Changes to a nanobody designed against Butyrivibrio RNase H

Target, RNase H from an unclassified Butyrivibrio (possibly one domain of the protein): MDNIDLYIHTSIKGVNPTTGKHIYVLEFKSDKGPVTLTGGPKDIEEATSYLAELRAINEALGRLKKTCSINIHIQNRILASALQNKWFAAWKSSGYKNSKGEDVAHKEEWETFNELLKDNTIKTVVCDRHSYSSWMENECGA

Starting nanobody: QVQLQESGGGLVQPGGSLRLSCAASGTTISDKSMGWYRQAPGKERELVASIISGNKRIYAESVEGRFTISRDNVKNTLYLQMNSLKPEDTAMYYCRDYKTNSWGQGTQVTVSS

Here is the predicted structure of the unmutated complex.
């Protein structure tokens, strides 16, 4: 099973939904040297950083052609909690309902995540800066 | 003042190869983040490849495995080796210096049978 790093960035900051961009980098280390692929920058409207990062994760997962072990590097701590604690699995089992019987926030994106995850394994890394941060900010304009 | 000049474009058959050059003046490109972009008629400019700090190379999915970005610090020149060219690679190709947001004037690549 291949180990890969997925780096996520969004220009969206703050708590109010707004228009911005998201971008990802997939870094795959192989016997023949690293392979590094990007998707984006892509526009997103009416989004928080949570939604923007989750959608970028889904786009990156959709590019995987075989089962991987994925280190996901993101900044949004609430999204990180959902990933680290595997809330997405519990939501799938519950029909994406919270304890009050209401749809969980971003149900459609989490349905897509669960469909794309398949047999991949994930580990979540919360970090403010890494080797791609400056480049991603430049591509997104912030 | 940074100036970037692309060259090496031309007309080539599908399956052919070209090497684009981007000569830089007014700056040294060693350790700088730089990239190649392309724009086809009627389309938005898109990333092709970047080289960033730590010599990390980033490729768009559409060119991965076919194109290679590199630089020659002695000649102060950025390169894009393009192999297995396809008609959809037809575009004006631009190099970019990220720090100053400087762009070259472009070199045309046309892939046609």

The site lay across a helical face of the target, carrying Y132, W135, N138 and E139, and a neighbouring strand running from V35 to T38. Binder residues L47, S50, I52, I58 and Y98 surrounded target W135, while the backbone of binder Y59 paired with the strand. Binder K56, E61 and R96 formed salt bridges with target E27, R63 and E139, respectively.

All structures and binding effects described here were computed, not measured. Numbering is sequential along each chain and follows no antibody scheme. Each round changed the template, meaning the best binder so far, and was judged against it.

Round 1 changed I to V at position 52 and I to M at position 58, both in CDR2. The verdict was greatly reduced predicted binding. Both isoleucines had rested against target Y132 and W135, with I58 also reaching T36 and T38. The variant could not be placed reliably on the target. A shorter valine and a more flexible methionine may have fitted the aromatic rings poorly, though their effects were not separated.

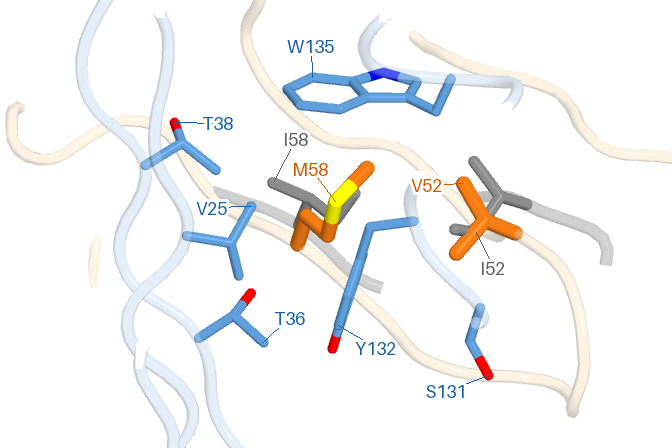
I to V at 52 and I to M at 58 near target T36, T38, Y132 and W135, with old side chains gray, new ones orange and target residues blue. These views use one predicted model apiece and draw its polar contacts as dashes; a bond that most other predictions lack is treated as absent in the text.

In round 2, after R to I at position 57 and Y to H at position 98, the predicted affinity was lower. Binder R57 had only grazed target T36, and I57 made a backbone hydrogen bond to it. In CDR3, Y98 had packed and hydrogen-bonded with target W135, whereas H98 hardly reached the helix. Packing of binder S50 on target W135 and of binder I58 on target T36 also disappeared, so a wider loosening may have contributed.

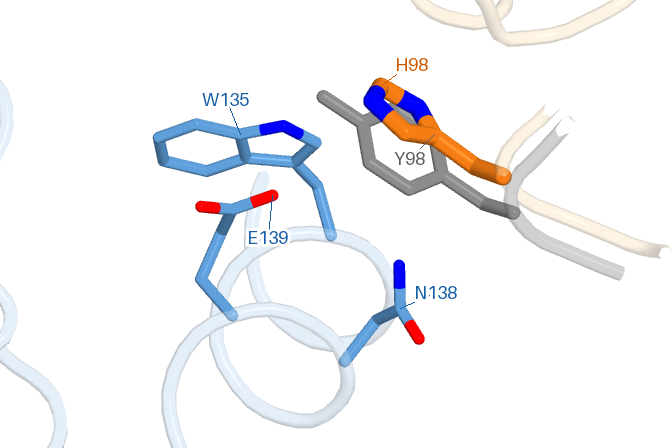
Y to H at 98, with target W135, N138 and E139.

With S to M at position 50 in round 3, the modelled affinity fell sharply. The small CDR2 serine had sat against target W135 and hydrogen-bonded to it; with methionine, no dependable binding arrangement emerged. The likely reading was that the longer side chain crowded the tryptophan while removing the hydroxyl that suited it.

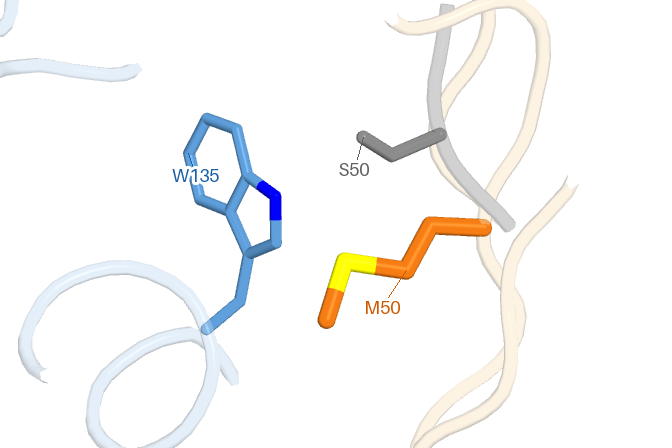
S to M at 50, with target W135.

The verdict on round 4, Y to I at position 98, was improved predicted binding. The tyrosine's contacts with target W135 gave way to isoleucine packing against target N138. Binder R96 lost its hydrogen bond to N138, and binder E61 stopped packing against target R63, though both kept their salt bridges. A smaller, branched side chain may have sat more easily beside the helix, but the contacts alone did not explain the gain. This variant became the template.

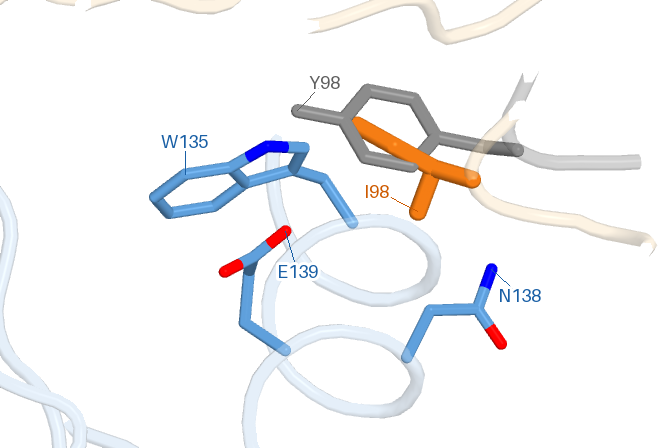
Y to I at 98, with target W135, N138 and E139.

After Y to K at position 59 and I to L at position 98 in round 5, the computed affinity was much lower. The backbone of binder Y59 had paired with target T36 and T38, but K59 held only T36. Binder L98 made a backbone hydrogen bond to target N138 in place of the earlier packing. Binder S50, I58 and E64 also lost packing against target W135, T36 and L37, respectively. The pattern suggested a loosened strand pairing, although either change could have been responsible.

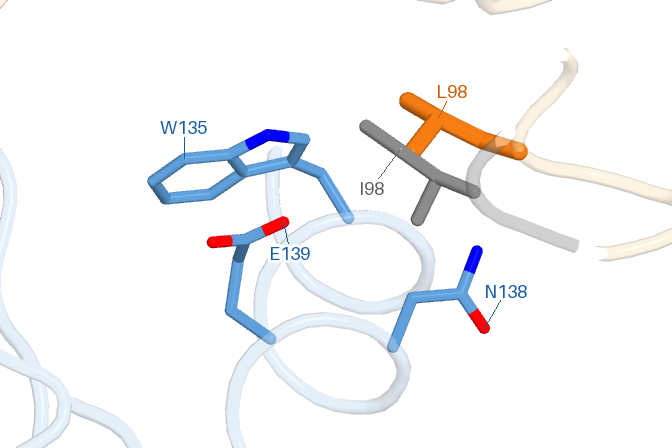
I to L at 98, with target W135, N138 and E139.

Round 6 changed R to S at both positions 57 and 96. With these changes, the predicted affinity fell. Position 57 skimmed target T36 before and after. Binder R96, however, had formed a salt bridge with target E139, and the short, neutral serine found no lasting partner. Loss of that charge pair was the more plausible cause.

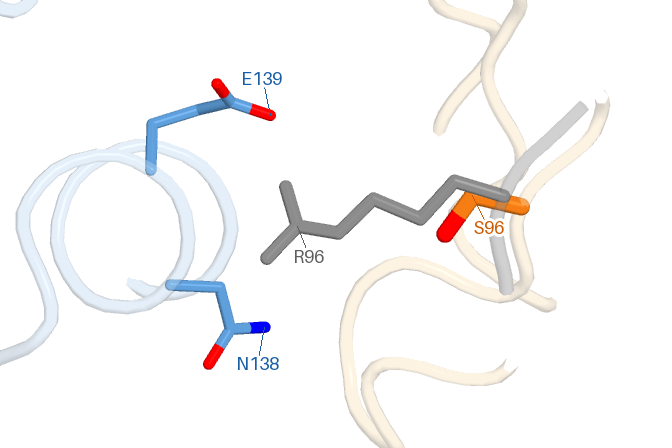
R to S at 96, with target N138 and E139.

Round 7 combined R to G at position 57 with I to T at position 98, and the computed verdict was improved binding. G57 remained marginal to target T36, while T98 gave up packing on target N138 and only brushed N138 and E139. Binder K56 gained a hydrogen bond to target Y132. Glycine may have let the adjacent lysine settle, or threonine may have suited the polar end of the helix. Both changes entered the template.

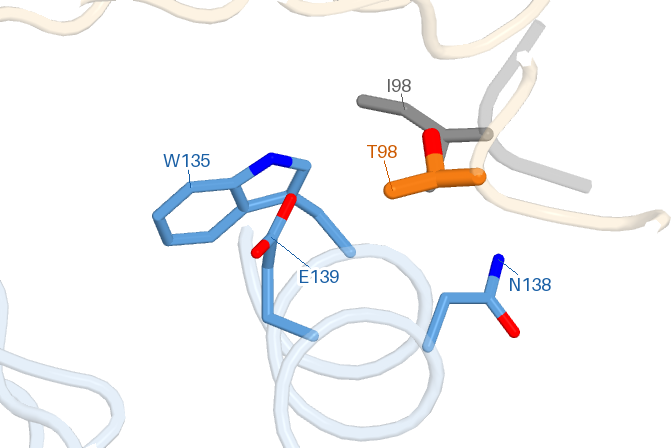
I to T at 98, with target W135, N138 and E139.

After G to D at position 57 in round 8, the expected affinity was far lower. Aspartate, like glycine, scarcely met target T36. Binder L47 gained packing against target T38, but binder K56 lost its hydrogen bond to target Y132. The new negative charge might have distracted that lysine or shifted the loop, though the contact differences were small for so large an effect.

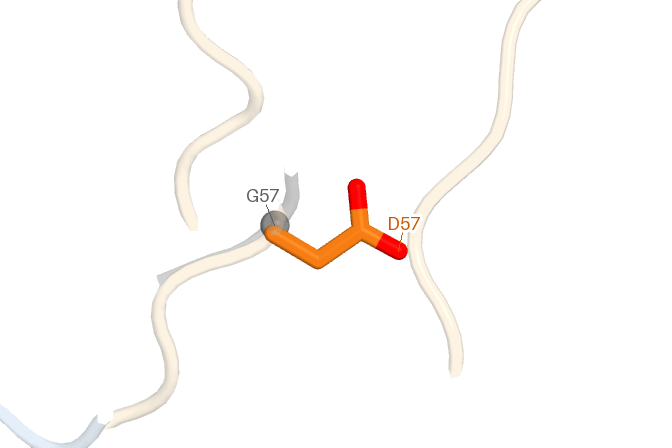
G to D at 57, with no target residue near enough to be drawn.

With S to P at position 53 in round 9, the predicted affinity stayed about where it was. Neither residue had a persistent contact with the target, and CDR2 apparently tolerated proline's restricted backbone. The template kept its serine.

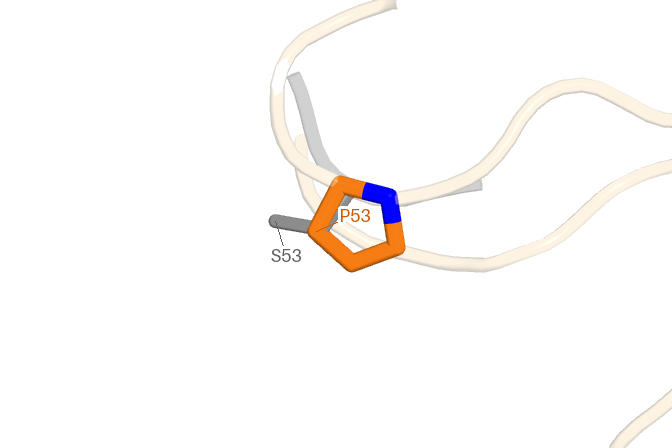
S to P at 53, with no target residue near enough to be drawn.

Round 10 changed S to M at position 33, in CDR1, and I to V at position 58. The verdict was reduced predicted binding. Binder S33 had only brushed target W135, whereas M33 lay against S134, W135 and N138. V58 kept all of the isoleucine's partners, target T36, T38, Y132 and W135. Wider contact therefore did not ensure a better design. Valine may have filled its space less snugly, or methionine may have crowded the helix.

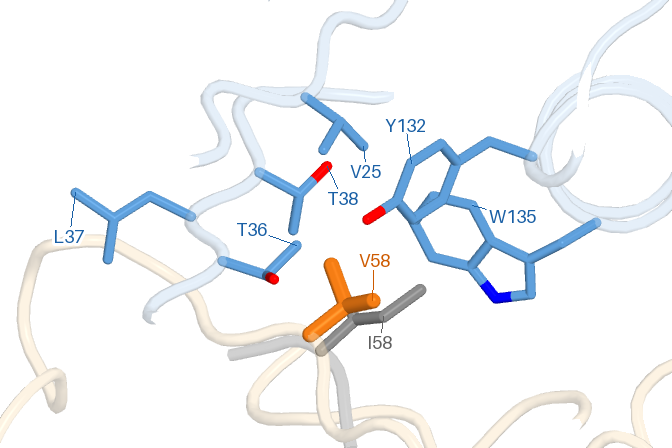
I to V at 58, with target T36, T38, Y132 and W135.

In round 11, after S to T at position 33 and I to T at position 58, the modelled affinity was much lower. The complex was too uncertain for new contacts to be read. Binder S33 had been peripheral, while I58 had bridged the target's strand and aromatic pair. A polar hydroxyl in that largely hydrophobic spot seemed the likelier problem, although it was not tested alone.

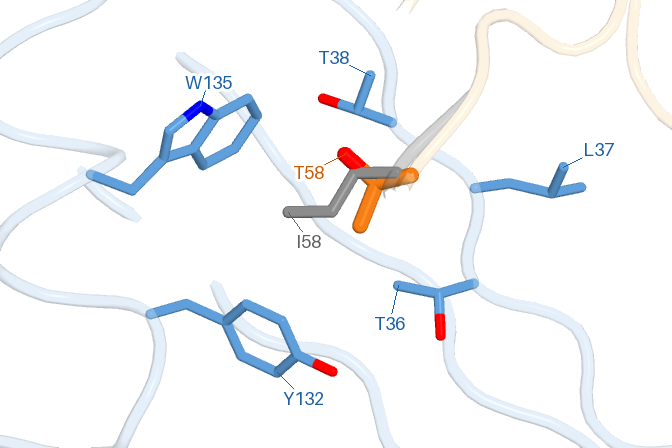
I to T at 58, laid onto the earlier design's pose, with target T36, L37, T38, Y132 and W135.

With K to I at position 56 and T to Y at position 98 in round 12, the computed affinity fell steeply. I56 still leaned on target Y132, but lacked the lysine's hydrogen bond to it and its salt bridge with target E27. Y98 hydrogen-bonded to target W135 and E139 and packed against W135 and N138, while binder Y37 lost its packing on E139. Both changes were suspects, since one removed a charge pair and the other restored the tyrosine whose replacement had helped in round 4.

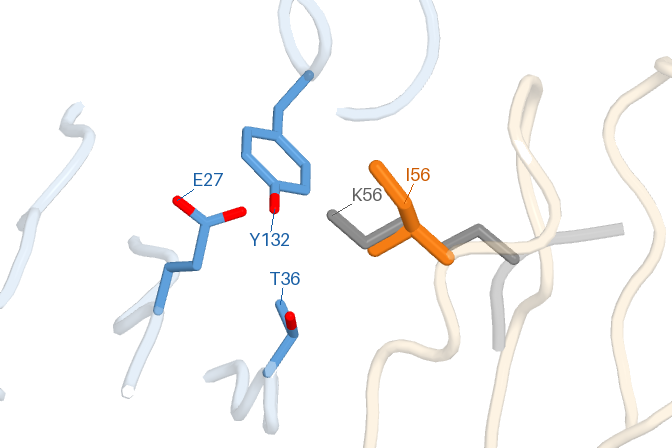
K to I at 56, with target E27, T36 and Y132.

Round 13 paired S to P at position 53 with N to D at position 55. The verdict was improved predicted binding. Neither CDR2 position engaged the target steadily before or after, so the contacts offered no explanation. Proline alone had made little difference on the same template, which pointed to the aspartate, by itself or together with proline, perhaps acting through loop shape or charge. Both were carried into the template.

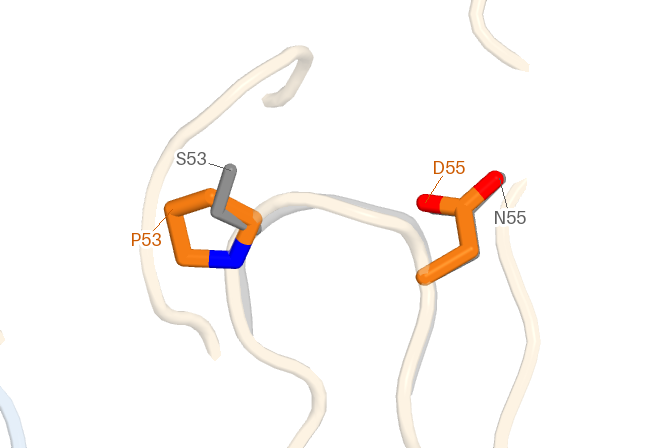
S to P at 53 and N to D at 55, with no target residue near enough to be drawn.

After G to Q at position 57 and T to Q at position 98 in round 14, the expected affinity was about the same. Q57 stayed at the fringe of target T36. Q98 reached much further than threonine, packing against target W135 and N138 and hydrogen-bonding to N138, E139 and the W135 backbone. Binder K56 moved its hydrogen bond from target Y132 to S131, against which it also packed. The added polar bonds may only have repaid the cost of shedding water and ordering a flexible side chain. The template was retained.

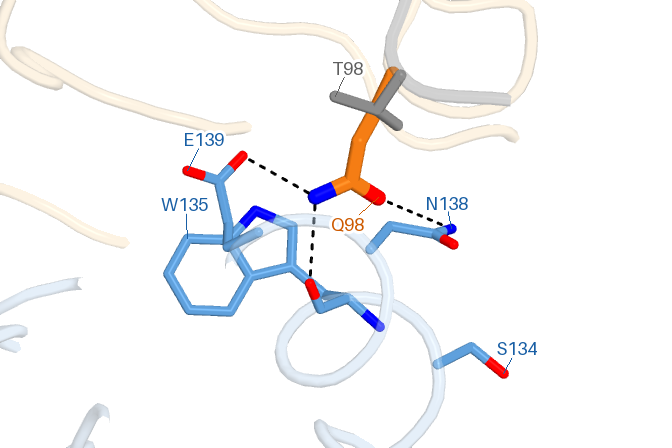
T to Q at 98, with target S134, W135, N138 and E139.

With Y to L at position 59 and R to N at position 96 in round 15, the predicted affinity dropped a long way. L59 lost the backbone pairing with target T36 and T38, and N96 could not replace the salt bridge to target E139. Binder E64 came away from target V35, and binder K56 again traded its hydrogen bond to target Y132 for one to S131. Although Y59 bonded through its backbone, its ring may have helped hold that backbone in position.

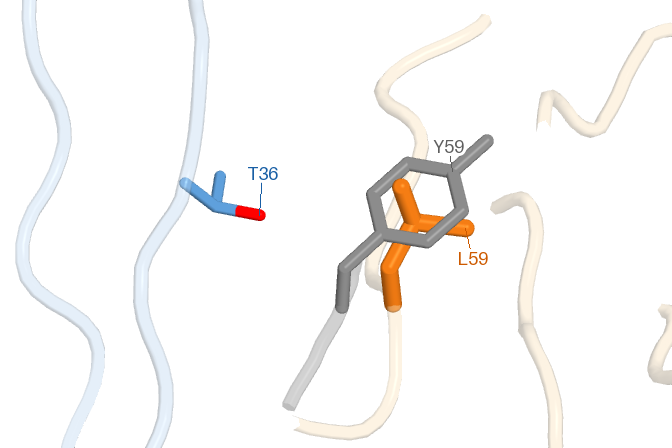
Y to L at 59, with target T36.

Round 16 changed S to T at position 50 and K to Y at position 56, and the modelled verdict was greatly reduced binding. No trustworthy placement on the target was found. Threonine kept a hydroxyl but added a methyl group where serine had fitted against target W135, and tyrosine lacked the positive charge that had paired with target E27. Either could have unsettled the interface.

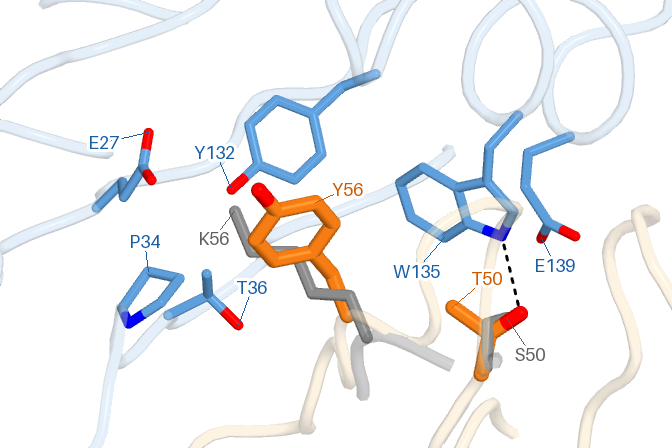
S to T at 50 and K to Y at 56, with target E27, T36, Y132 and W135.

After I to F at position 52 and R to K at position 96 in round 17, the computed affinity was far lower. The binder's position again became uncertain. Phenylalanine may have been too bulky where isoleucine had met target Y132 and W135. Lysine preserved the charge facing target E139, but not arginine's reach or hydrogen-bonding geometry.

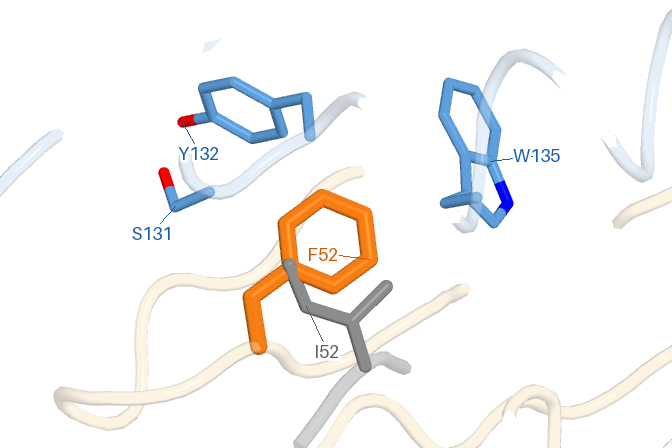
I to F at 52, with target S131, Y132 and W135.

With R to G at position 96 in round 18, the predicted affinity fell. The salt bridge to target E139 vanished, and new packing of binder K99 against target N138 evidently did not compensate. This single change supported a contribution from the arginine, consistent with rounds 6, 15 and 17.

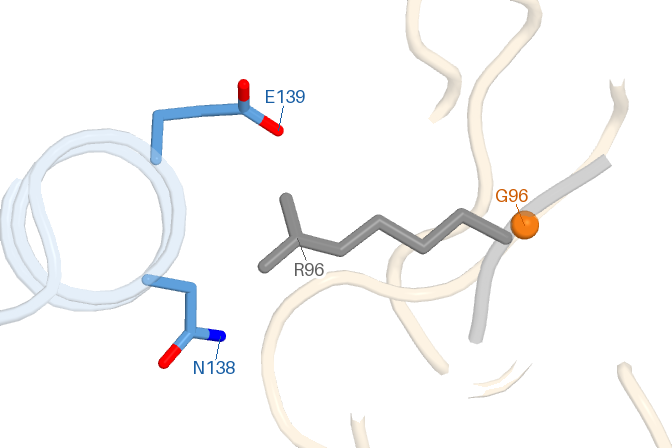
R to G at 96, with target N138 and E139.

The best design overall was the template from round 13. It carried S to P at position 53, N to D at position 55, R to G at position 57 and Y to T at position 98. Its predicted binding was far better than that of the starting nanobody, and its interface was modelled with confidence.

Final nanobody: QVQLQESGGGLVQPGGSLRLSCAASGTTISDKSMGWYRQAPGKERELVASIIPGDKGIYAESVEGRFTISRDNVKNTLYLQMNSLKPEDTAMYYCRDTKTNSWGQGTQVTVSS

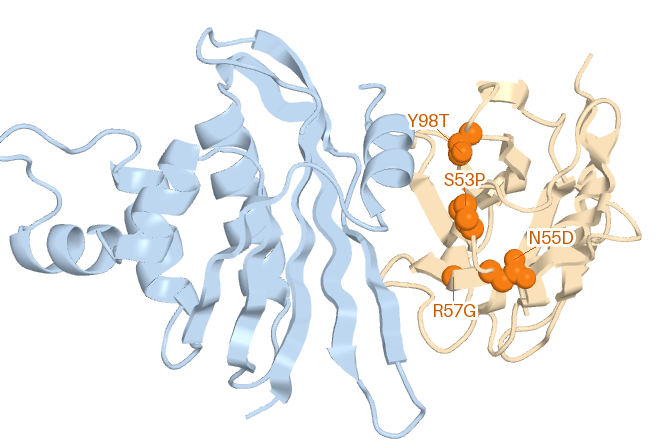
The whole final complex, with the target pale blue, the binder pale orange and side chains that differ from the start shown as orange spheres.

The predictions favored a binder that fitted closely around target Y132 and W135, with a small serine at position 50 and isoleucines at 52 and 58. They also favored keeping binder Y59 paired with the target strand, K56 facing target E27 and R96 facing target E139. Of these positions, only 50 and 96 were changed alone. Framework residues Y37, L47, E61 and E64 completed the interface but were never varied, nor was binder E44, which lay near the like charge of target D43.

The predicted gains came from around this core, in designs with a compact, branched isoleucine or threonine at 98, glycine at 57, and aspartate at 55 alongside proline at 53. The predictions argued against bulk at 50, altered size or polarity at 52 and 58, aspartate at 57, and giving up the salt bridges at 56 or 96. They did not favor adding contacts for their own sake.